# Nanobody variants against a DUF6916 family protein

The target is a DUF6916 family protein from Gammaproteobacteria, possibly a single domain of it.

Target sequence: MAELPTHAAFESQLNNTFEVQYDPEKPPEILTLKHISEISSIGGGFAGYGMTFVAPLAEGYLMQKQWPMKNDTLGEFSLFLVPGGPKEDSFEYNATLTFKQS

Starting nanobody (VHH): QVQLVESGGGLVQAGGSLRLSCAASGRTFSINAIGWFRQAPGKEREIVGAIFLYFDGTYYADSVRGRVTISRDYAQNTVYLQMNSLKPEDTAVYYCAADLGERVYFEGREEDYNYWGQGTQVTVSS

Backbone model:
């Protein structure tokens, strides 16, 4: 289990790219981090935040799954990505991270 | 394991309407898209359209665009194909199919779908 980057680490990569290699024989899907929310309390002793990634609109999209990802600065990790659908020339993916408050 | 059952086929006069149903059971949480296909006598099976189950999106083939609507009932795990302004050329066996792939294509091919229903006959008389 690779450790996830922190909120601050992701925030440092706003507007930068992340790769998802879904098929070793094809170019990776290139996602750009377009939005990251503030950390907020979500009840029950937990906090969380959300991120929105976008990819250029193509002939298809990646299913909802825990995807291995790579970023040149943050290295390799996995995120659960939820397809959010097409928006004009792009396709959105959402990730929500939750964690127990210390 | 996914099972799909089509219903709603039958005989209809040209210009009429018909609604087909595709009831899904089994591991339905794994389904990323439901596609509707048809096969006319002597022809290859072709896509009619698809609905994408994790965001509100549909795809329709040019041959039926403007005449069909795909929708779903979340409570009953059922997808519908509403067909209007039917023509004799729409006569075919109609199939629903489930795509469980890790990459989902908007215009999917027969090979991209993992599970298939038995088919329901639609006959449009002139």
């Amino acid at each position: 289990m690779a450790e996830l980057p922190t909120h601050a680490a992701f925030e440092s990569q706003l507007n930068n790219t992340f790769e998802v290699q879904y098929d070793p024989e094809k170019p990776p899907e290139i996602l750009t981090l377009k939005h990251i929310s503030e950390i907020s309390s979500i009840g029950g002793g937990f906090a969380g935040y959300g991120m929105t990634f976008v990819a250029p609109l193509a002939e298809g999209y990646l299913m909802q799954k825990q995807w291995p990802m790579k970023n040149d600065t943050l290295g390799e990790f996995s995120l659960f990505l939820v397809p959010g659908g097409p928006k004009e020339d792009s396709f959105e993916y959402n990730a929500t991270l939750t964690f127990k408050q210390s | 394991q996914v099972q799909l059952v089509e219903s709603g086929g039958g005989l209809v006069q040209a210009g009429g309407s018909l609604r087909l149903s595709c009831a899904a059971s089994g591991r339905t949480f794994s389904i990323n898209a439901i596609g509707w296909f048809r096969q006319a006598p002597g022809k290859e099976r072709e896509i009619v359209g698809a609905i994408f189950l994790y965001f509100d999106g549909t795809y329709y083939a040019d041959s039926v665009r403007g005449r069909v609507t795909i929708s779903r009932d979340y409570a009953q795990n059922t997808v519908y194909l509403q067909m209007n302004s039917l023509k004799p050329e729409d006569t075919a066996v109609y199939y629903c199919a489930a795509d469980l792939g890790e990459r989902v294509y908007f215009e999917g091919r027969e090979e991209d779908y993992n599970y298939w229903g038995q088919g329901t006959q639609v006959t449009v008389s002139s």

Residues are numbered sequentially along each chain, without an antibody numbering scheme. All structures and binding effects here come from computation rather than measurement.

## The site

The binder's CDR3 runs along target residues Glu59 to Met63, with backbone hydrogen bonds from Glu102 to target Met63, Val104 to target Tyr61, and Phe106 to target Glu59. In CDR2, Phe55 lies against target Tyr61, Phe91 and the Gly84–Pro86 strand.

Each variant is built on and compared with the incumbent, the best design so far, initially the starting nanobody.

## G101N

With G101N, predicted binding is essentially unchanged, and the incumbent stays. Glycine and asparagine at this CDR3 position both only graze target Met63, so the added amide finds little to do.

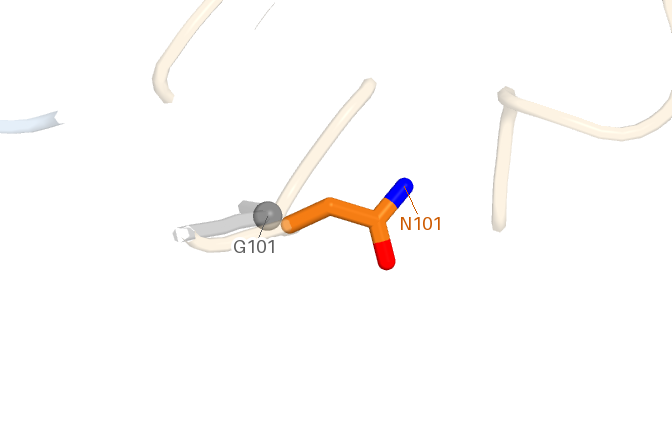
G101N has no target residue near enough to draw; close-ups show old side chains in gray, new ones in orange and target residues in blue. Here and below, any dashes link polar atoms that lie close in one sampled model; some don't hold up in repeat predictions, and the text doesn't count them.

## E102D, R103W and Y105P

These CDR3 changes improve predicted binding, and the variant becomes the incumbent. Arg103 touched target Tyr22 and formed a salt bridge with Glu29. Tryptophan gives up that charge pair but spreads across target Tyr22, Glu29, Ala58 and Gly60–Leu62. Asp102 keeps the backbone bond and the salt bridge to target Lys65. Pro105 loses the tyrosine's hydrogen bond to target Lys26 and makes little contact. The broad indole is a plausible source of the gain, though this variant cannot separate the changes.

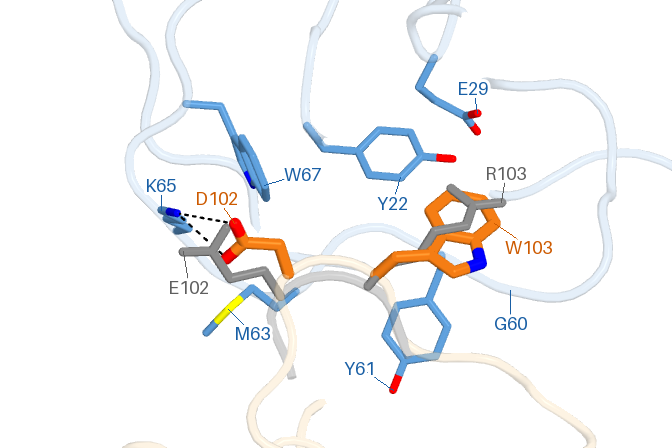
R103W and E102D with target Tyr22, Glu29, Tyr61, Met63, Lys65 and Trp67.

## D102A, W103R and F106Y

Predicted binding is greatly reduced by this combination, which is dropped. Ala102 retains its backbone bond but loses target Lys65 and Trp67. Arg103 regains the salt bridge to target Glu29 and bonds to the Gly60 backbone, yet covers less surface than tryptophan. Tyr106 sits much as phenylalanine did. The new polar contacts apparently do not compensate for what is lost.

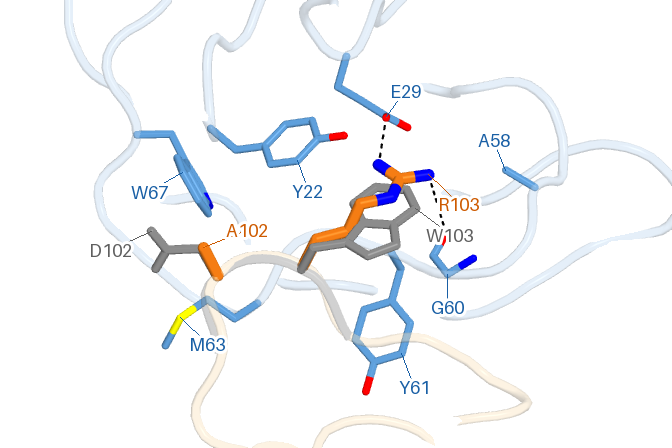
W103R and D102A with target Tyr22, Glu29, Gly60, Met63 and Trp67.

## F55K, V104L and F106R

This variant has greatly reduced predicted binding and is discarded. No reliable bound arrangement emerges, so new contacts cannot be read. All three original residues touched target Tyr61, and replacing two aromatic rings with positive charges probably suits that largely nonpolar surface poorly.

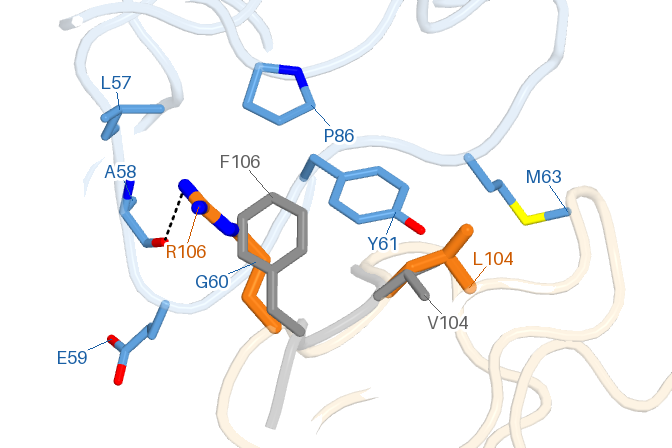
F106R and V104L with target Leu57, Glu59, Gly60, Tyr61 and Met63.

## W103I

W103I reduces predicted binding, so Trp103 stays. Isoleucine reaches target Tyr22 and Leu62 but leaves Glu29, Ala58, Gly60 and Tyr61. Being hydrophobic seems insufficient here without the reach of a large, flat ring.

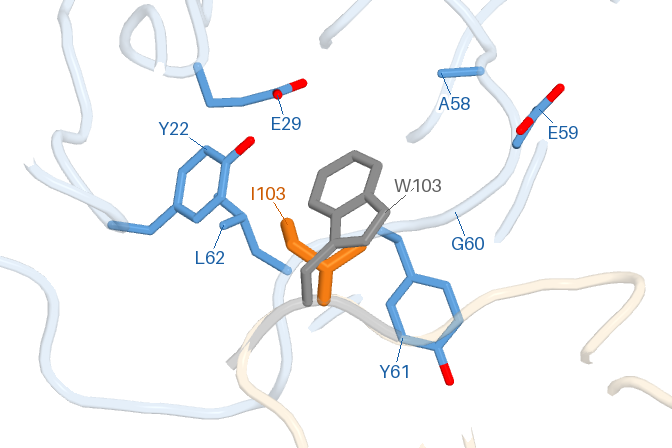
W103I with target Tyr22, Glu29, Ala58 and Gly60–Leu62.

## Y54L and G101N

Predicted binding is improved, and both changes enter the incumbent. Leu54 in CDR2 contacts target Gln64 and Pro83, just as tyrosine did, while Asn101 still only brushes target Met63. Because G101N alone had no clear effect, leucine is the likelier contributor, although the contacts do not show why.

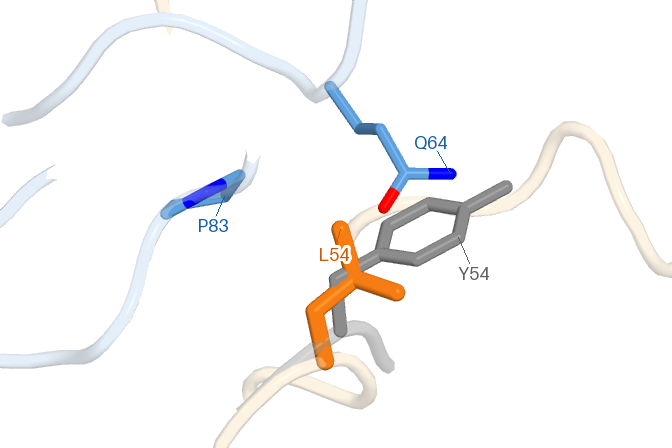
Y54L with target Gln64 and Pro83.

## N32I and V104Y

The pair greatly reduces predicted binding and is not kept. Asn32 in CDR1 rested on target Met63, and Val104 on target Tyr61 and Met63. The variant cannot be placed on the target with confidence. A bulky tyrosine may crowd the backbone pairing at 104, but Ile32 could also be responsible.

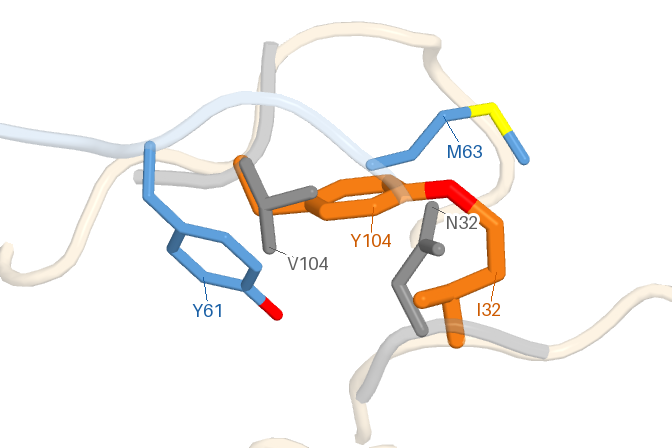
V104Y and N32I with target Tyr61 and Met63.

## N32D, L54M and F106Y

These changes leave predicted binding about level, and the incumbent stands. Asp32 adds a hydrogen bond to the backbone of target Gln64, Met54 and Tyr106 keep their predecessors' contacts, and binder Phe55 now reaches target Pro83. Each change appears tolerated, unless opposing effects cancel.

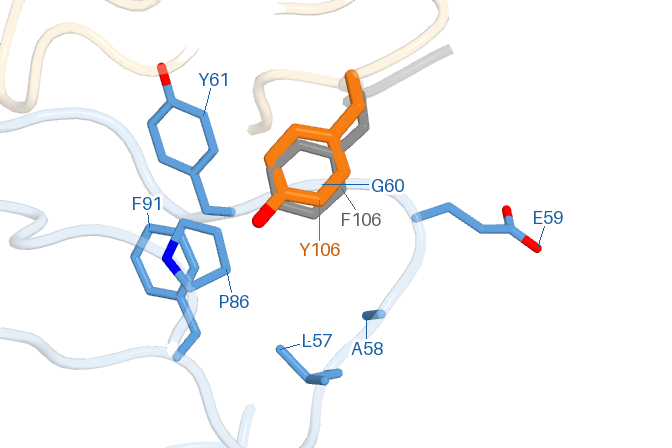
F106Y with target Glu59, Gly60, Tyr61 and Phe91.

## F55M

F55M alone brings a large reduction in predicted binding and is rejected. Methionine still meets target Tyr61, Pro86 and Phe91 but loses Gly84 and Gly85, and binder Leu54 leaves target Pro83. Glycines leave the backbone exposed, and a flat ring probably covers it better than a flexible chain can.

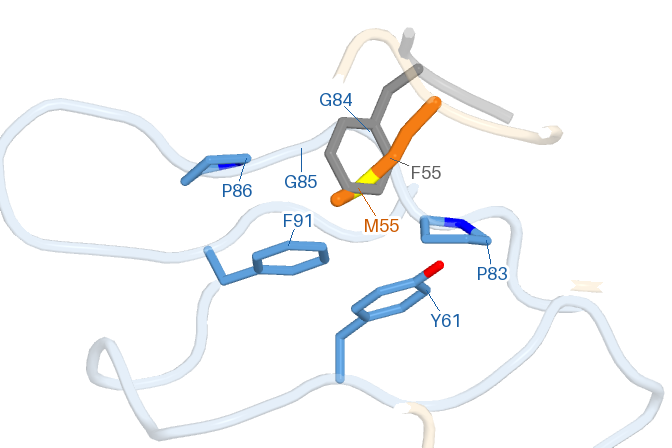
F55M with target Tyr61, Pro83–Pro86 and Phe91.

## D102V

D102V improves predicted binding and is carried forward. Valine keeps the backbone bond to target Met63 and adds packing against that residue. The salt bridge to target Lys65 and contact with Trp67 disappear, as does binder Asn32's contact with target Met63. Valine's preference for extended backbones and its nonpolar contact may together outweigh the charge pair.

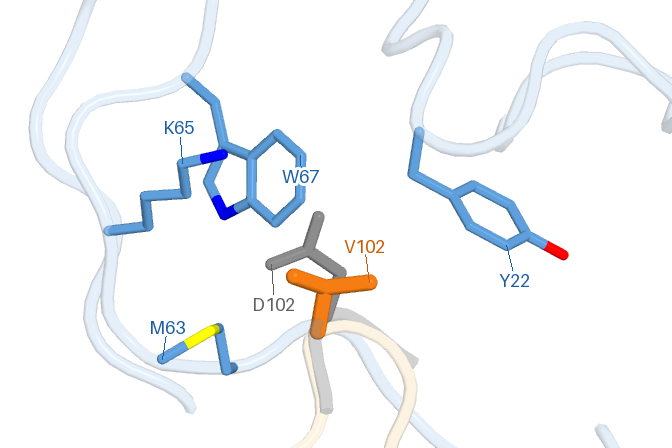
D102V with target Tyr22, Met63, Lys65 and Trp67.

## F55Q and P105S

Predicted binding is sharply reduced, so neither change is kept. Gln55 hydrogen-bonds to target Tyr61 and touches Gly85 but gives up Pro83, Gly84, Pro86 and Phe91. Ser105, like proline, hardly meets the target. Loss of the ring at 55 is the likelier cause, given F55M.

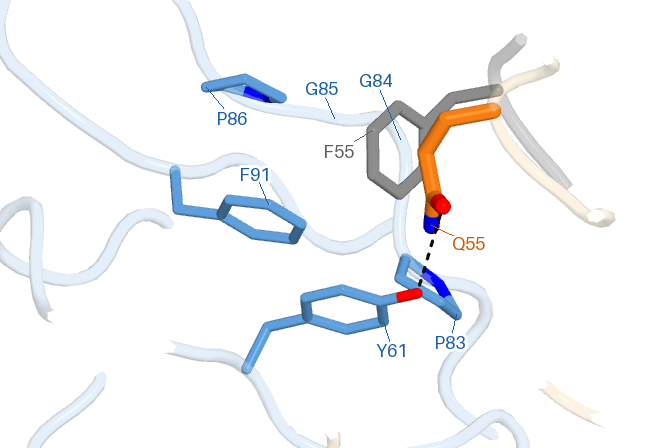
F55Q with target Tyr61, Pro83–Pro86 and Phe91.

## W103K

With lysine at 103, predicted binding is reduced and the incumbent remains. Lys103 touches target Tyr22 and forms a salt bridge with Glu29, but loses Ala58 and Gly60–Leu62. Binder Val104 also leaves target Met63. Covering this patch seems to matter more than matching its charge.

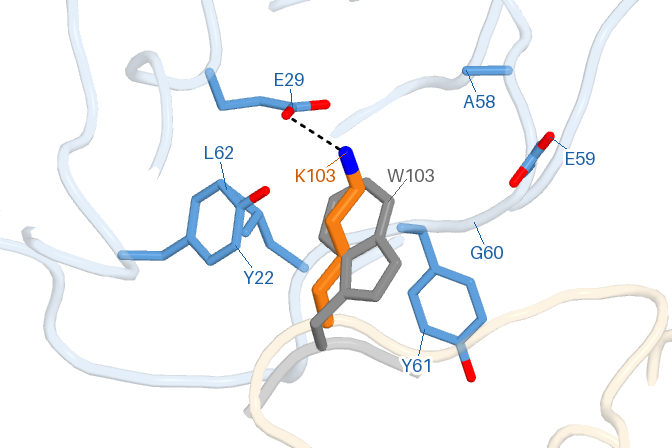
W103K with target Tyr22, Glu29, Ala58 and Gly60–Leu62.

## F55L, V102T and V104I

Together these greatly reduce predicted binding and are set aside. Thr102 and Ile104 preserve the valines' contacts, whereas Leu55 loses target Gly84 and Pro86. That points toward position 55, without clearing the other changes.

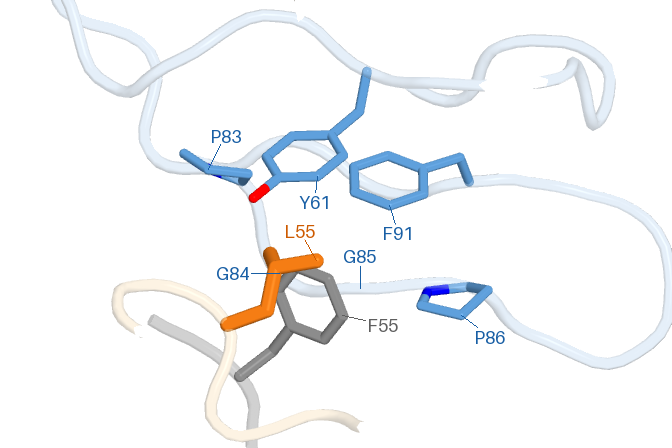
F55L with target Tyr61, Pro83–Pro86 and Phe91.

## F55M and P105D

A large reduction in predicted binding follows, and the incumbent holds. Met55 loses target Pro83 and Gly84, and binder Leu54 also slips off target Pro83. Asp105 makes only glancing contact, like proline. F55M was costly by itself, so this says little about aspartate.

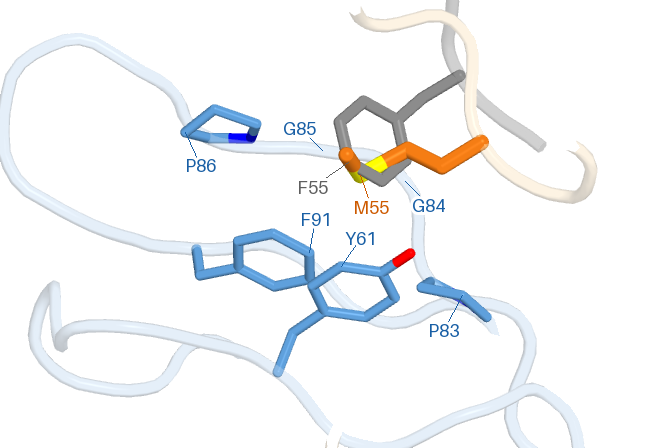
F55M with target Tyr61, Pro83–Pro86 and Phe91.

## L54S, F55D and W103F

Predicted binding is much reduced, and the variant is dropped. Its position on the target is too uncertain to describe. Small polar residues replace the CDR2 pair that covered target Pro83 and its surroundings, while the ring at 103 shrinks. Any of these could contribute.

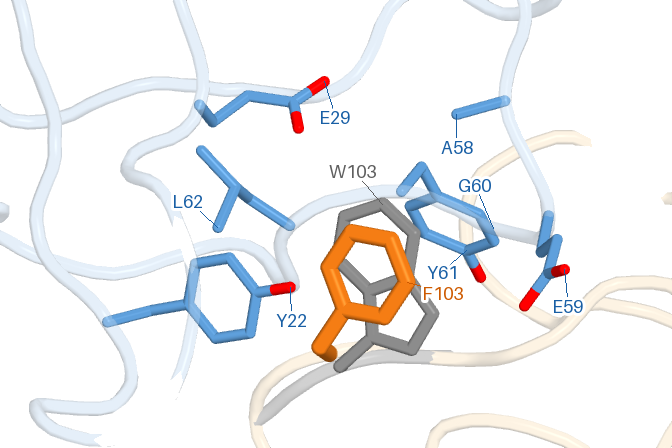
W103F with target Tyr22, Glu29, Ala58 and Gly60–Leu62.

## L54F and V104L

These changes greatly reduce predicted binding and are not adopted. Phe54 keeps target Pro83 but trades Gln64 for Tyr61, and Leu104 retains valine's contacts. Larger side chains may crowd target Tyr61, though the contacts do not explain so large a loss.

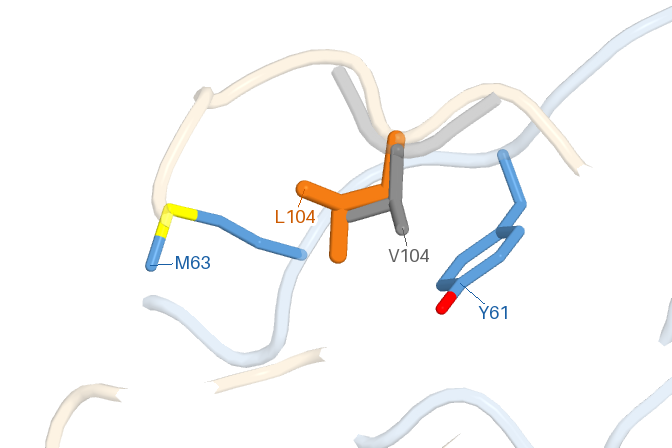
V104L with target Tyr61 and Met63.

## The resulting design

The best design is the incumbent established by D102V. It differs from the start by Y54L, G101N, E102V, R103W and Y105P. Its predicted binding is greatly improved, and its interface is modelled with confidence.

Final sequence: QVQLVESGGGLVQAGGSLRLSCAASGRTFSINAIGWFRQAPGKEREIVGAIFLLFDGTYYADSVRGRVTISRDYAQNTVYLQMNSLKPEDTAVYYCAADLNVWVPFEGREEDYNYWGQGTQVTVSS

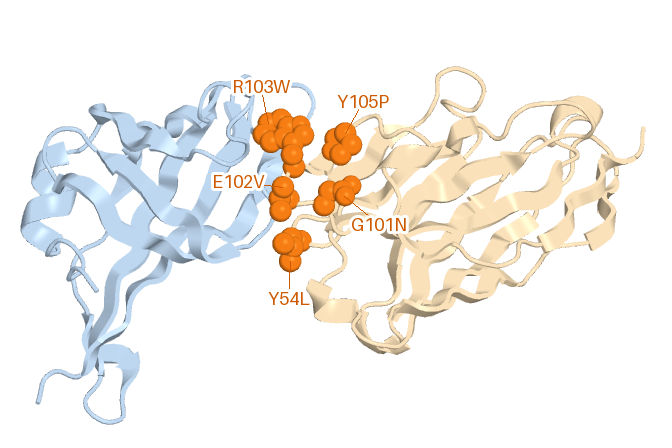
The final complex, with the target pale blue, the binder pale orange and side chains that differ from the start as orange spheres.

## What this target wants

The predictions favor a CDR3 whose backbone pairs with target Glu59, Tyr61 and Met63 through binder positions 106, 104 and 102, surrounded by mostly nonpolar packing. Target Tyr61 is the hub, touched by binder Phe52, Phe55, Trp103, Val104 and Phe106.

The clearest predicted preferences are phenylalanine at binder position 55, covering target Pro83–Pro86 and Phe91, and tryptophan at 103, spanning target Tyr22 to Leu62. Valine is favored over aspartate at 102. Leucine suits 54, where methionine seems tolerated, and 106 appears to accept phenylalanine or tyrosine. Valine is the safest choice at 104: every variant with a larger residue there has much weaker predicted binding, although each also carries other changes. Positions 101 and 105 contribute little direct contact.

The predictions argue against replacing the ring at 55 with an aliphatic or polar side chain, shrinking Trp103, or trading packing for salt bridges to target Glu29 or Lys65.